# Minibinder Recognition of a Methionine-Rich Surface

The target was a DUF1858 domain-containing protein from Bacillota, possibly represented by a single domain. Its site combined helices and loops, presenting several methionines alongside a histidine and a lysine.

Target sequence: MNLKNGQITVGEVLSNPNARALLQREYPALLNHPMLGMARGMTLNQVLGMARGKVSQQQVNRLFEQLSRI

Starting 90-residue minibinder: SSRFSEEVKRRFREVVSLVEAGRPAAFARRGAEFYENLAREVTSPEGRREALEMLRELRRAAREGFPDEPAFNKLGVMMALKAEDIFEND

A model of the two together, with the target as the first chain:
Amino acid sequence: MNLKNGQITVGEVLSNPNARALLQREYPALLNHPMLGMARGMTLNQVLGMARGKVSQQQVNRLFEQLSRI
Amino acid sequence: SSRFSEEVKRRFREVVSLVEAGRPAAFARRGAEFYENLAREVTSPEGRREALEMLRELRRAAREGFPDEPAFNKLGVMMALKAEDIFEND
């Protein structure tokens, strides 16, 4: 899917069934986070920038690659 | 396990519940109280700087309110993720 250089919103990512399946399989803690609903209007860049202490840059790069192939 | 007490984690969960309940004024006030205490306990200079920045934002929101619901939701997410990062890495 087109991530718009990380400007895609969390809500847009979650609207894609293949993206939801990827997150459930590979990153279930992210998909089940209690703040997910409040984050839906935020961009992928915004959320991942705030989560840098929880995720490495390598994990972020991999997630972007995986989502881009959908 | 985290070096932060169960009391600190309990207060964190209370602030999160205010975001979930859609209570922006209470969230800003209780969030600021939470971060004021958290900043005193944080040992890393980076974590303390980030806690003080969050405290400043929450105090501003307590004084001025939020312009809209997206601004409230964004600060709620930022508050929670930053606290969790501090709990896990300090």

The binder met this site through helices 1 and 4. Every mutation below was made in the binder, on the running best. All structures and binding outcomes were computed, not measured.

## Round 1. Val16Gly

Val16, in helix 1, rested against target Met35. The binder was modified through Val16Gly, and its predicted affinity fell sharply. No reliable binding arrangement emerged. Glycine probably sacrificed both hydrophobic contact and helix stability.

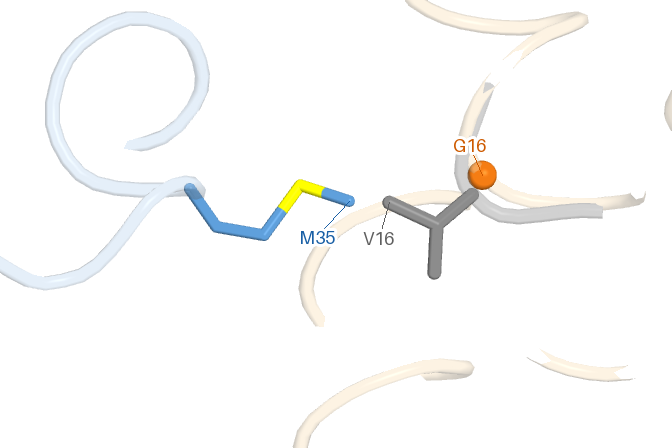
Val16Gly overlaid on the earlier pose beside target Met35, with the old side chain gray, the new residue orange and target residues blue. The close-ups each come from a single predicted structure, whose polar contacts are dashed; some don't hold up in repeat predictions, and the text doesn't count them.

## Round 2. Val16Tyr, Asn73Arg and Phe87Leu

Val16 touched target Met35; in helix 4, Asn73 touched target Met38, while Phe87 had no steady partner. Together, Val16Tyr, Asn73Arg and Phe87Leu greatly reduced predicted target engagement. The complex could not be modelled confidently, and no single mutation could be blamed.

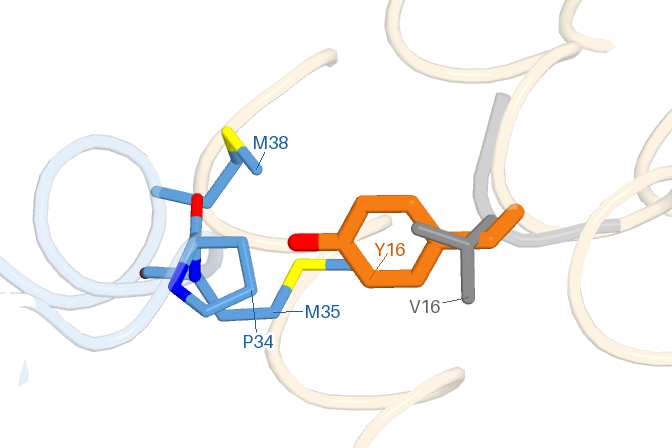
Val16Tyr overlaid on the earlier pose, with target Pro34, Met35 and Met38.

## Round 3. Val77Leu

Val77, in helix 4, nestled among target Met38, Ala39 and Met42. One would expect the Val77Leu variant to bind far more weakly than the running best. Its placement was uncertain, perhaps because leucine was too long for this niche.

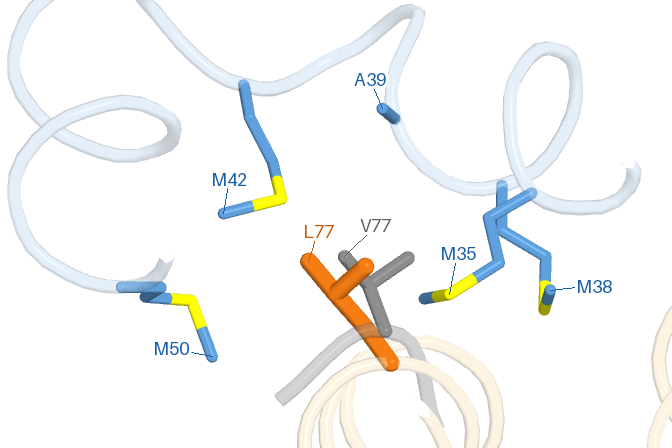
Val77Leu with target Met35, Met38, Ala39, Met42 and Met50.

## Round 4. Val19Asp, Gly76Val and Ala80Val

Val19, in helix 1, contacted target Met35 and Met38. In helix 4, Gly76 grazed target Met35 and Ala80 lay against it. Engineered together, Val19Asp, Gly76Val and Ala80Val loosened predicted binding. No dependable pose resulted. A charged aspartate beside methionines was one plausible, unisolated cause.

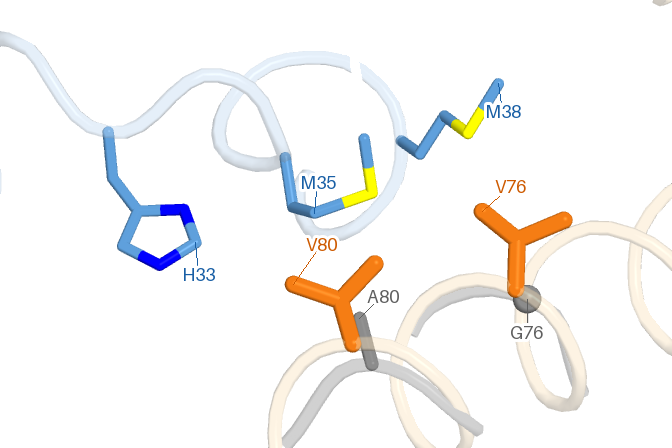
Gly76Val and Ala80Val with target His33, Met35 and Met38.

## Round 5. Val16Phe

Val16Phe replaced the valine beside target Met35 with an aromatic residue, and predicted affinity fell steeply. The binder could not be placed reliably. With glycine also disfavored, this position seemed to need moderate size as well as hydrophobicity.

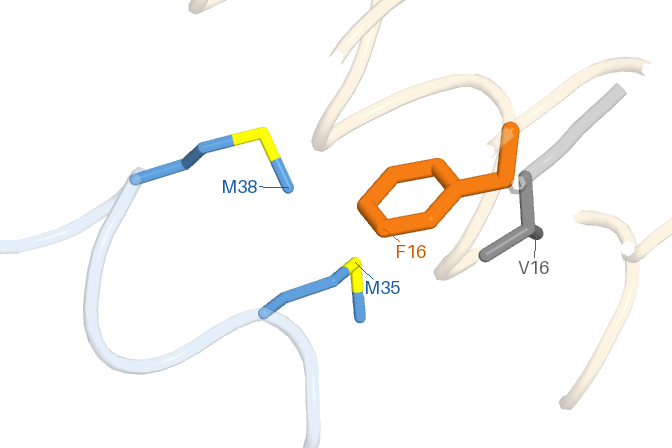
Val16Phe with target Met35 and Met38.

## Round 6. Asp85Thr

Asp85, in helix 4, lay against target Gly53. The predicted effect of Asp85Thr was greatly improved engagement, and the variant became the running best. Threonine kept the same contact, suggesting that the gain came from chemistry: a neutral side chain is cheaper to strip of water than a carboxylate.

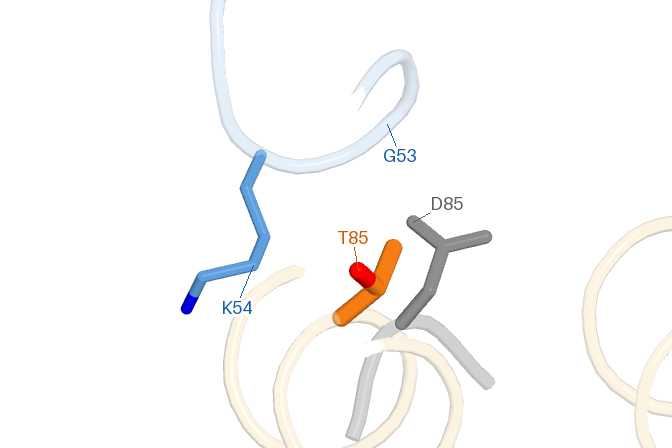
Asp85Thr with target Gly53 and Lys54.

## Round 7. Met78Lys

Met78, in helix 4, touched target Met50. The Met78Lys variant was expected to bind more tightly and was carried forward. Lysine still touched that methionine, so contacts alone did not explain the gain. Its hydrocarbon stem may have preserved packing while its charged tip favored water.

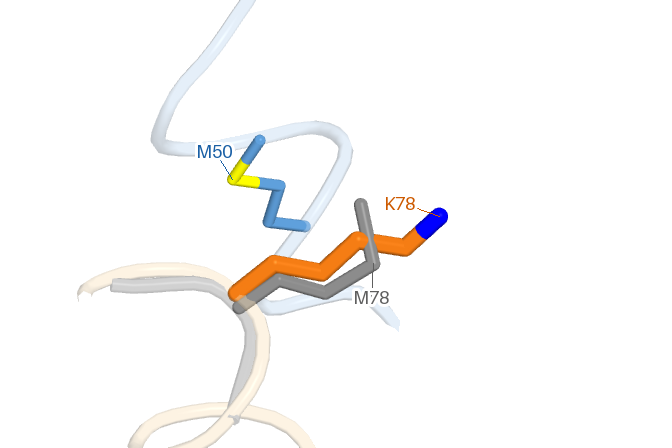
Met78Lys with target Met50.

## Round 8. Val19Phe, Asn73Tyr and Thr85Ala

Val19 contacted target Met35 and Met38, Asn73 target Met38, and Thr85 target Gly53. Introduced together, Val19Phe, Asn73Tyr and Thr85Ala greatly loosened modelled binding.

The binder shifted, with Phe19 touching target Met38, Tyr73 reaching target Gly41 and Met42, and Ala85 lacking a steady partner. Binder Val16 and Pro70 gained contacts, but Lys74 and Leu81 lost theirs with target Met50. The two rings may have displaced the binder.

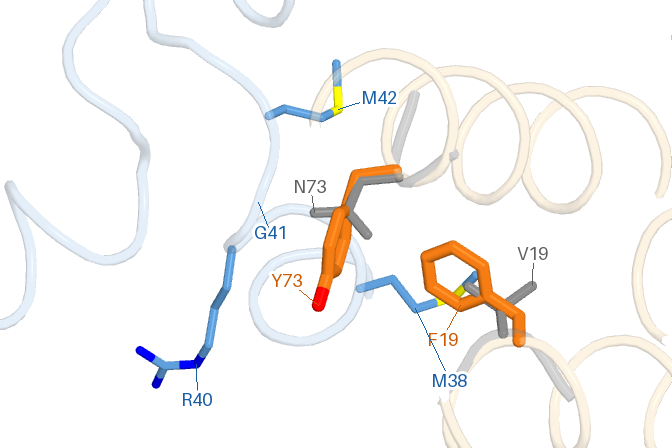
Asn73Tyr and Val19Phe with target Met38, Arg40, Gly41 and Met42, the old binder overlaid on the new pose.

## Round 9. Glu84Gln

Glu84, in helix 4, hydrogen-bonded to target His33 and formed a salt bridge with target Lys54. With Glu84Gln, predicted affinity dropped sharply. No trustworthy pose remained. Because glutamine has nearly the same shape, the lost charge was the likely cause.

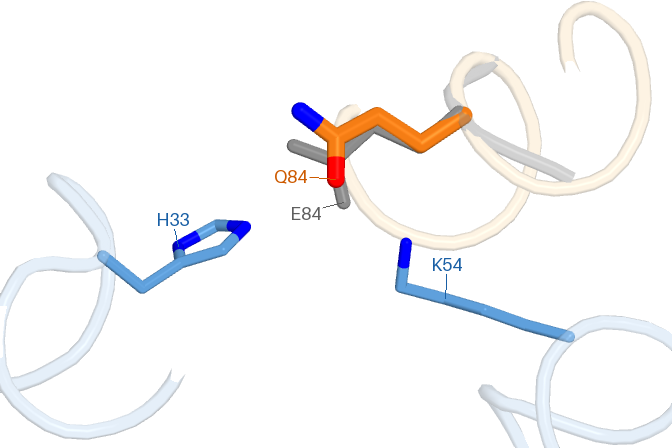
Glu84Gln overlaid on the earlier pose, with target His33 and Lys54.

## Round 10. Val19Ala, Thr85Ile and Glu88Asp

Val19 touched target Met35 and Met38, Thr85 touched target Gly53, and Glu88, in helix 4, paired with target Lys54. Val19Ala, Thr85Ile and Glu88Asp left predicted engagement comparable to the running best and were not retained.

Ala19 kept only target Met38, Ile85 spread across target Ala51, Gly53 and Lys54, and Asp88 preserved the salt bridge. Gains and losses may have balanced.

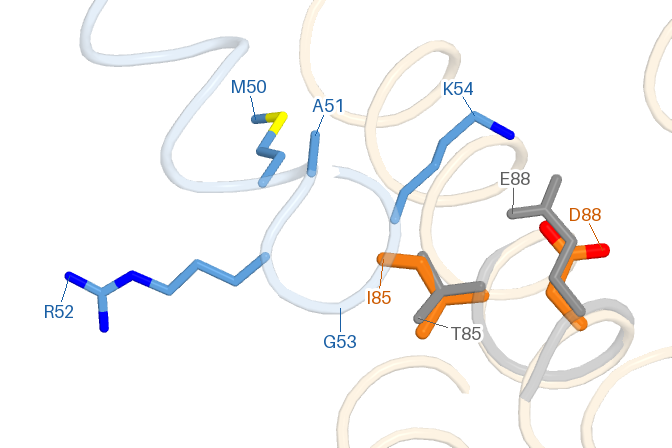
Thr85Ile and Glu88Asp with target residues Met50 through Lys54.

## Round 11. Lys82Ser

Lys82, in helix 4, only brushed target Gly49 and Met50. One would expect the Lys82Ser variant to bind far more weakly. Serine made no steady contact, while binder Glu20 gained one with target Met38. These small differences did not explain so large a loss.

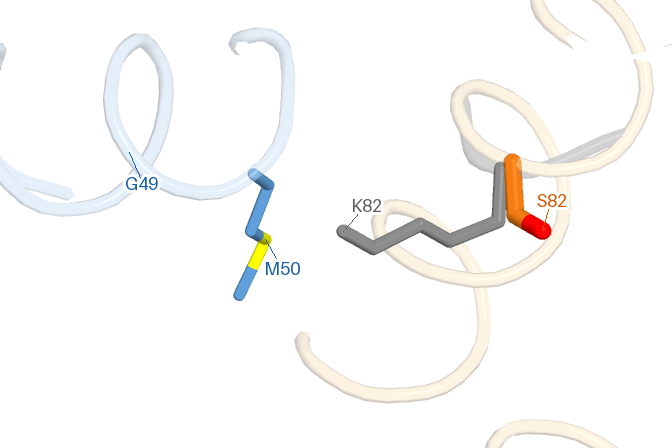
Lys82Ser with target Gly49 and Met50.

## Round 12. Asn73His

Asn73 sat against target Met38. Engineered into the running best, Asn73His greatly loosened predicted binding. The binding geometry was unresolved. Crowding was a possible cause, consistent with the arginine and tyrosine variants, although those carried other mutations.

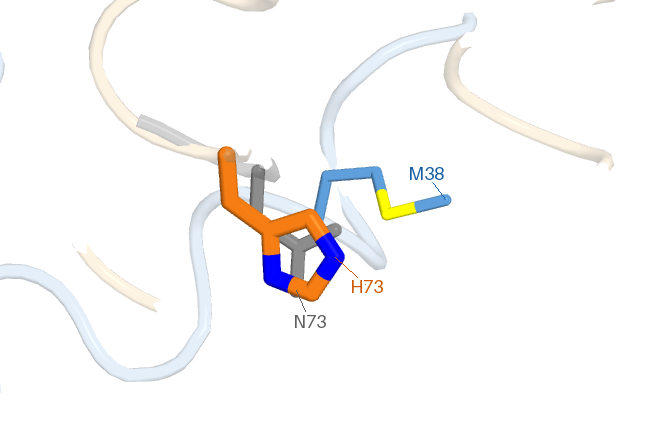
Asn73His with target Met38.

## Round 13. Glu20Asn, Lys74His and Lys82His

Glu20, in helix 1, skimmed target Pro34, Met35 and Met38. In helix 4, Lys74 leaned on target Met50, and Lys82 grazed target Gly49 and Met50. The binder was modified through Glu20Asn, Lys74His and Lys82His, and its computed affinity fell steeply.

Asn20 remained peripheral, His74 touched target Met42 and Met50, and His82 had no steady partner. Losing Lys82 may have contributed, as in round 11.

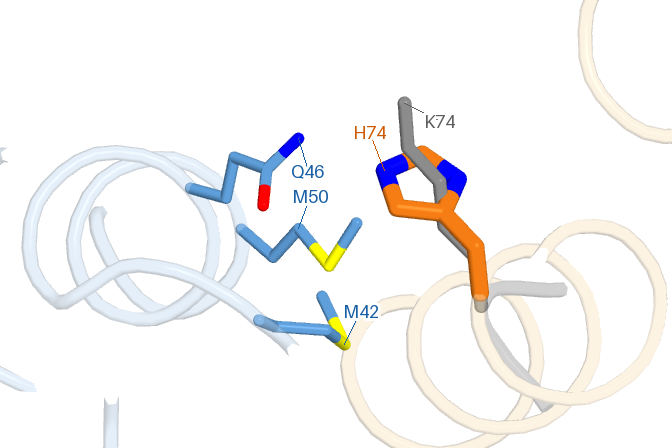
Lys74His with target Met42, Gln46 and Met50.

## Round 14. Val19Ala, Gly76Val and Ala80Tyr

Val19 touched target Met35 and Met38; Ala80 and, faintly, Gly76 also met target Met35. Together, Val19Ala, Gly76Val and Ala80Tyr improved predicted engagement, and all three entered the running best.

Ala19 scarcely reached target Met38, but Val76 contacted target Met35 and Met38, and Tyr80 covered target His33, Pro34 and Met35. Binder Val77 gained target Met35, and Thr85 gained target Lys54. Broader packing by helix 4 probably helped, though no mutation could be credited alone. Val76, also present in round 4, was evidently acceptable with these neighbors.

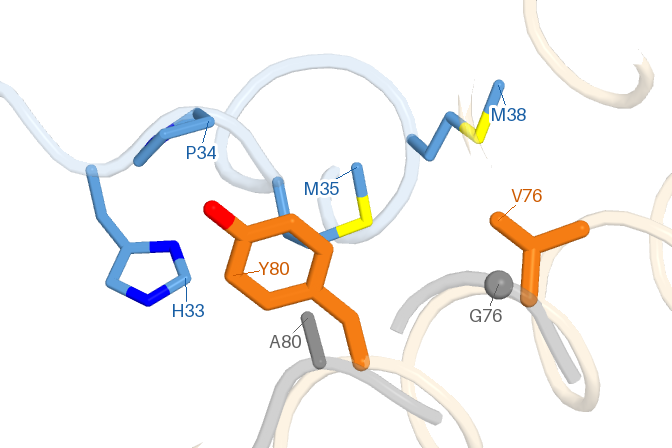
Ala80Tyr and Gly76Val with target His33, Pro34, Met35 and Met38.

## Round 15. Thr85Gln

Thr85 now rested on target Gly53 and Lys54. The Thr85Gln variant was expected to bind about as tightly, so threonine stayed. Glutamine kept both contacts, suggesting room for a longer neutral side chain.

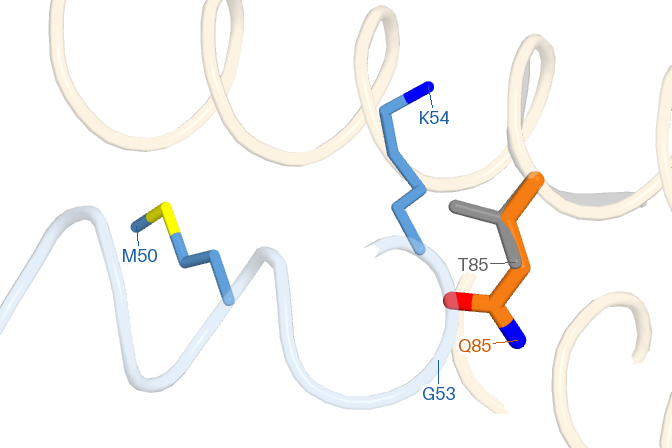
Thr85Gln with target Met50, Gly53 and Lys54.

## Round 16. Thr85Met

Thr85Met replaced the same threonine beside target Gly53 and Lys54. It roughly preserved predicted binding and was not adopted. Methionine held both contacts, implying that the hydroxyl was dispensable.

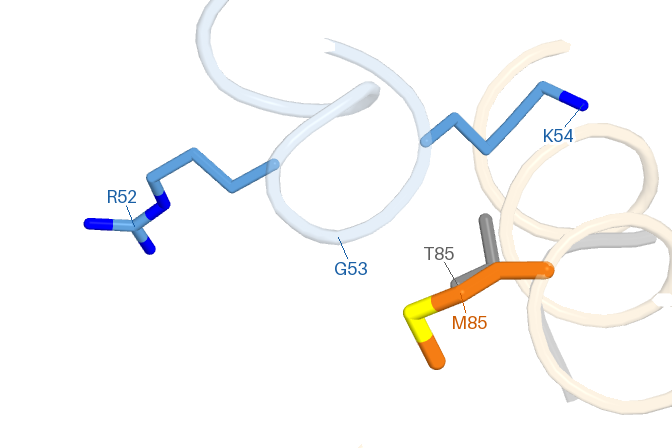
Thr85Met with target Arg52, Gly53 and Lys54.

## What the target asked of a binder

The overall best came from round 14. It carried Val19Ala, Gly76Val, Met78Lys, Ala80Tyr and Asp85Thr, had a confidently modelled interface, and was predicted to bind far better than the start.

Final sequence: SSRFSEEVKRRFREVVSLAEAGRPAAFARRGAEFYENLAREVTSPEGRREALEMLRELRRAAREGFPDEPAFNKLVVKMYLKAETIFEND

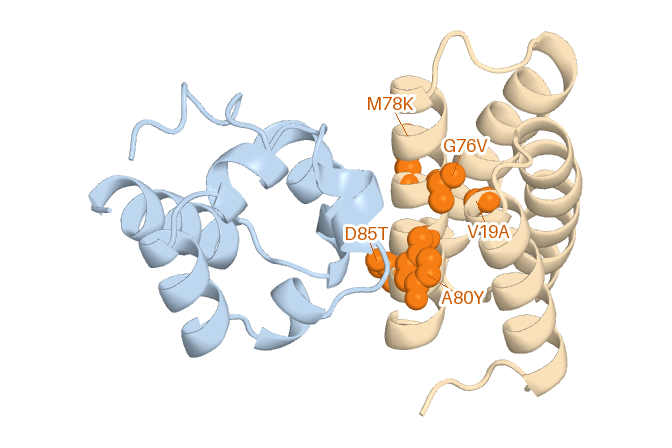
The final complex, with the target pale blue, the binder pale orange and side chains differing from the start as orange spheres.

The predictions favored an interface carried by helix 4. Compact hydrophobic Val76 and Val77, with Asn73, fitted the surface around target Met35 and Met38, while aromatic Tyr80 extended to target His33 and Pro34. The larger residues at 76 and 80 were favored as a set with small Ala19. Long lysines at 74, 78 and 82 joined Leu81 against target Met50, with Lys82 hydrogen-bonding to its backbone.

Negative charge was favored where it had a partner. Binder Glu84 engaged target His33 and Lys54, and Glu88 shared that lysine. Position 85 suited neutral threonine, glutamine or methionine beside target Gly53, whose backbone hydrogen-bonded to binder Asn89.

The predictions argued against aspartate at 85, neutralizing Glu84, shortening Lys82, enlarging Asn73 or Val77, and exchanging Val16 for glycine or an aromatic residue.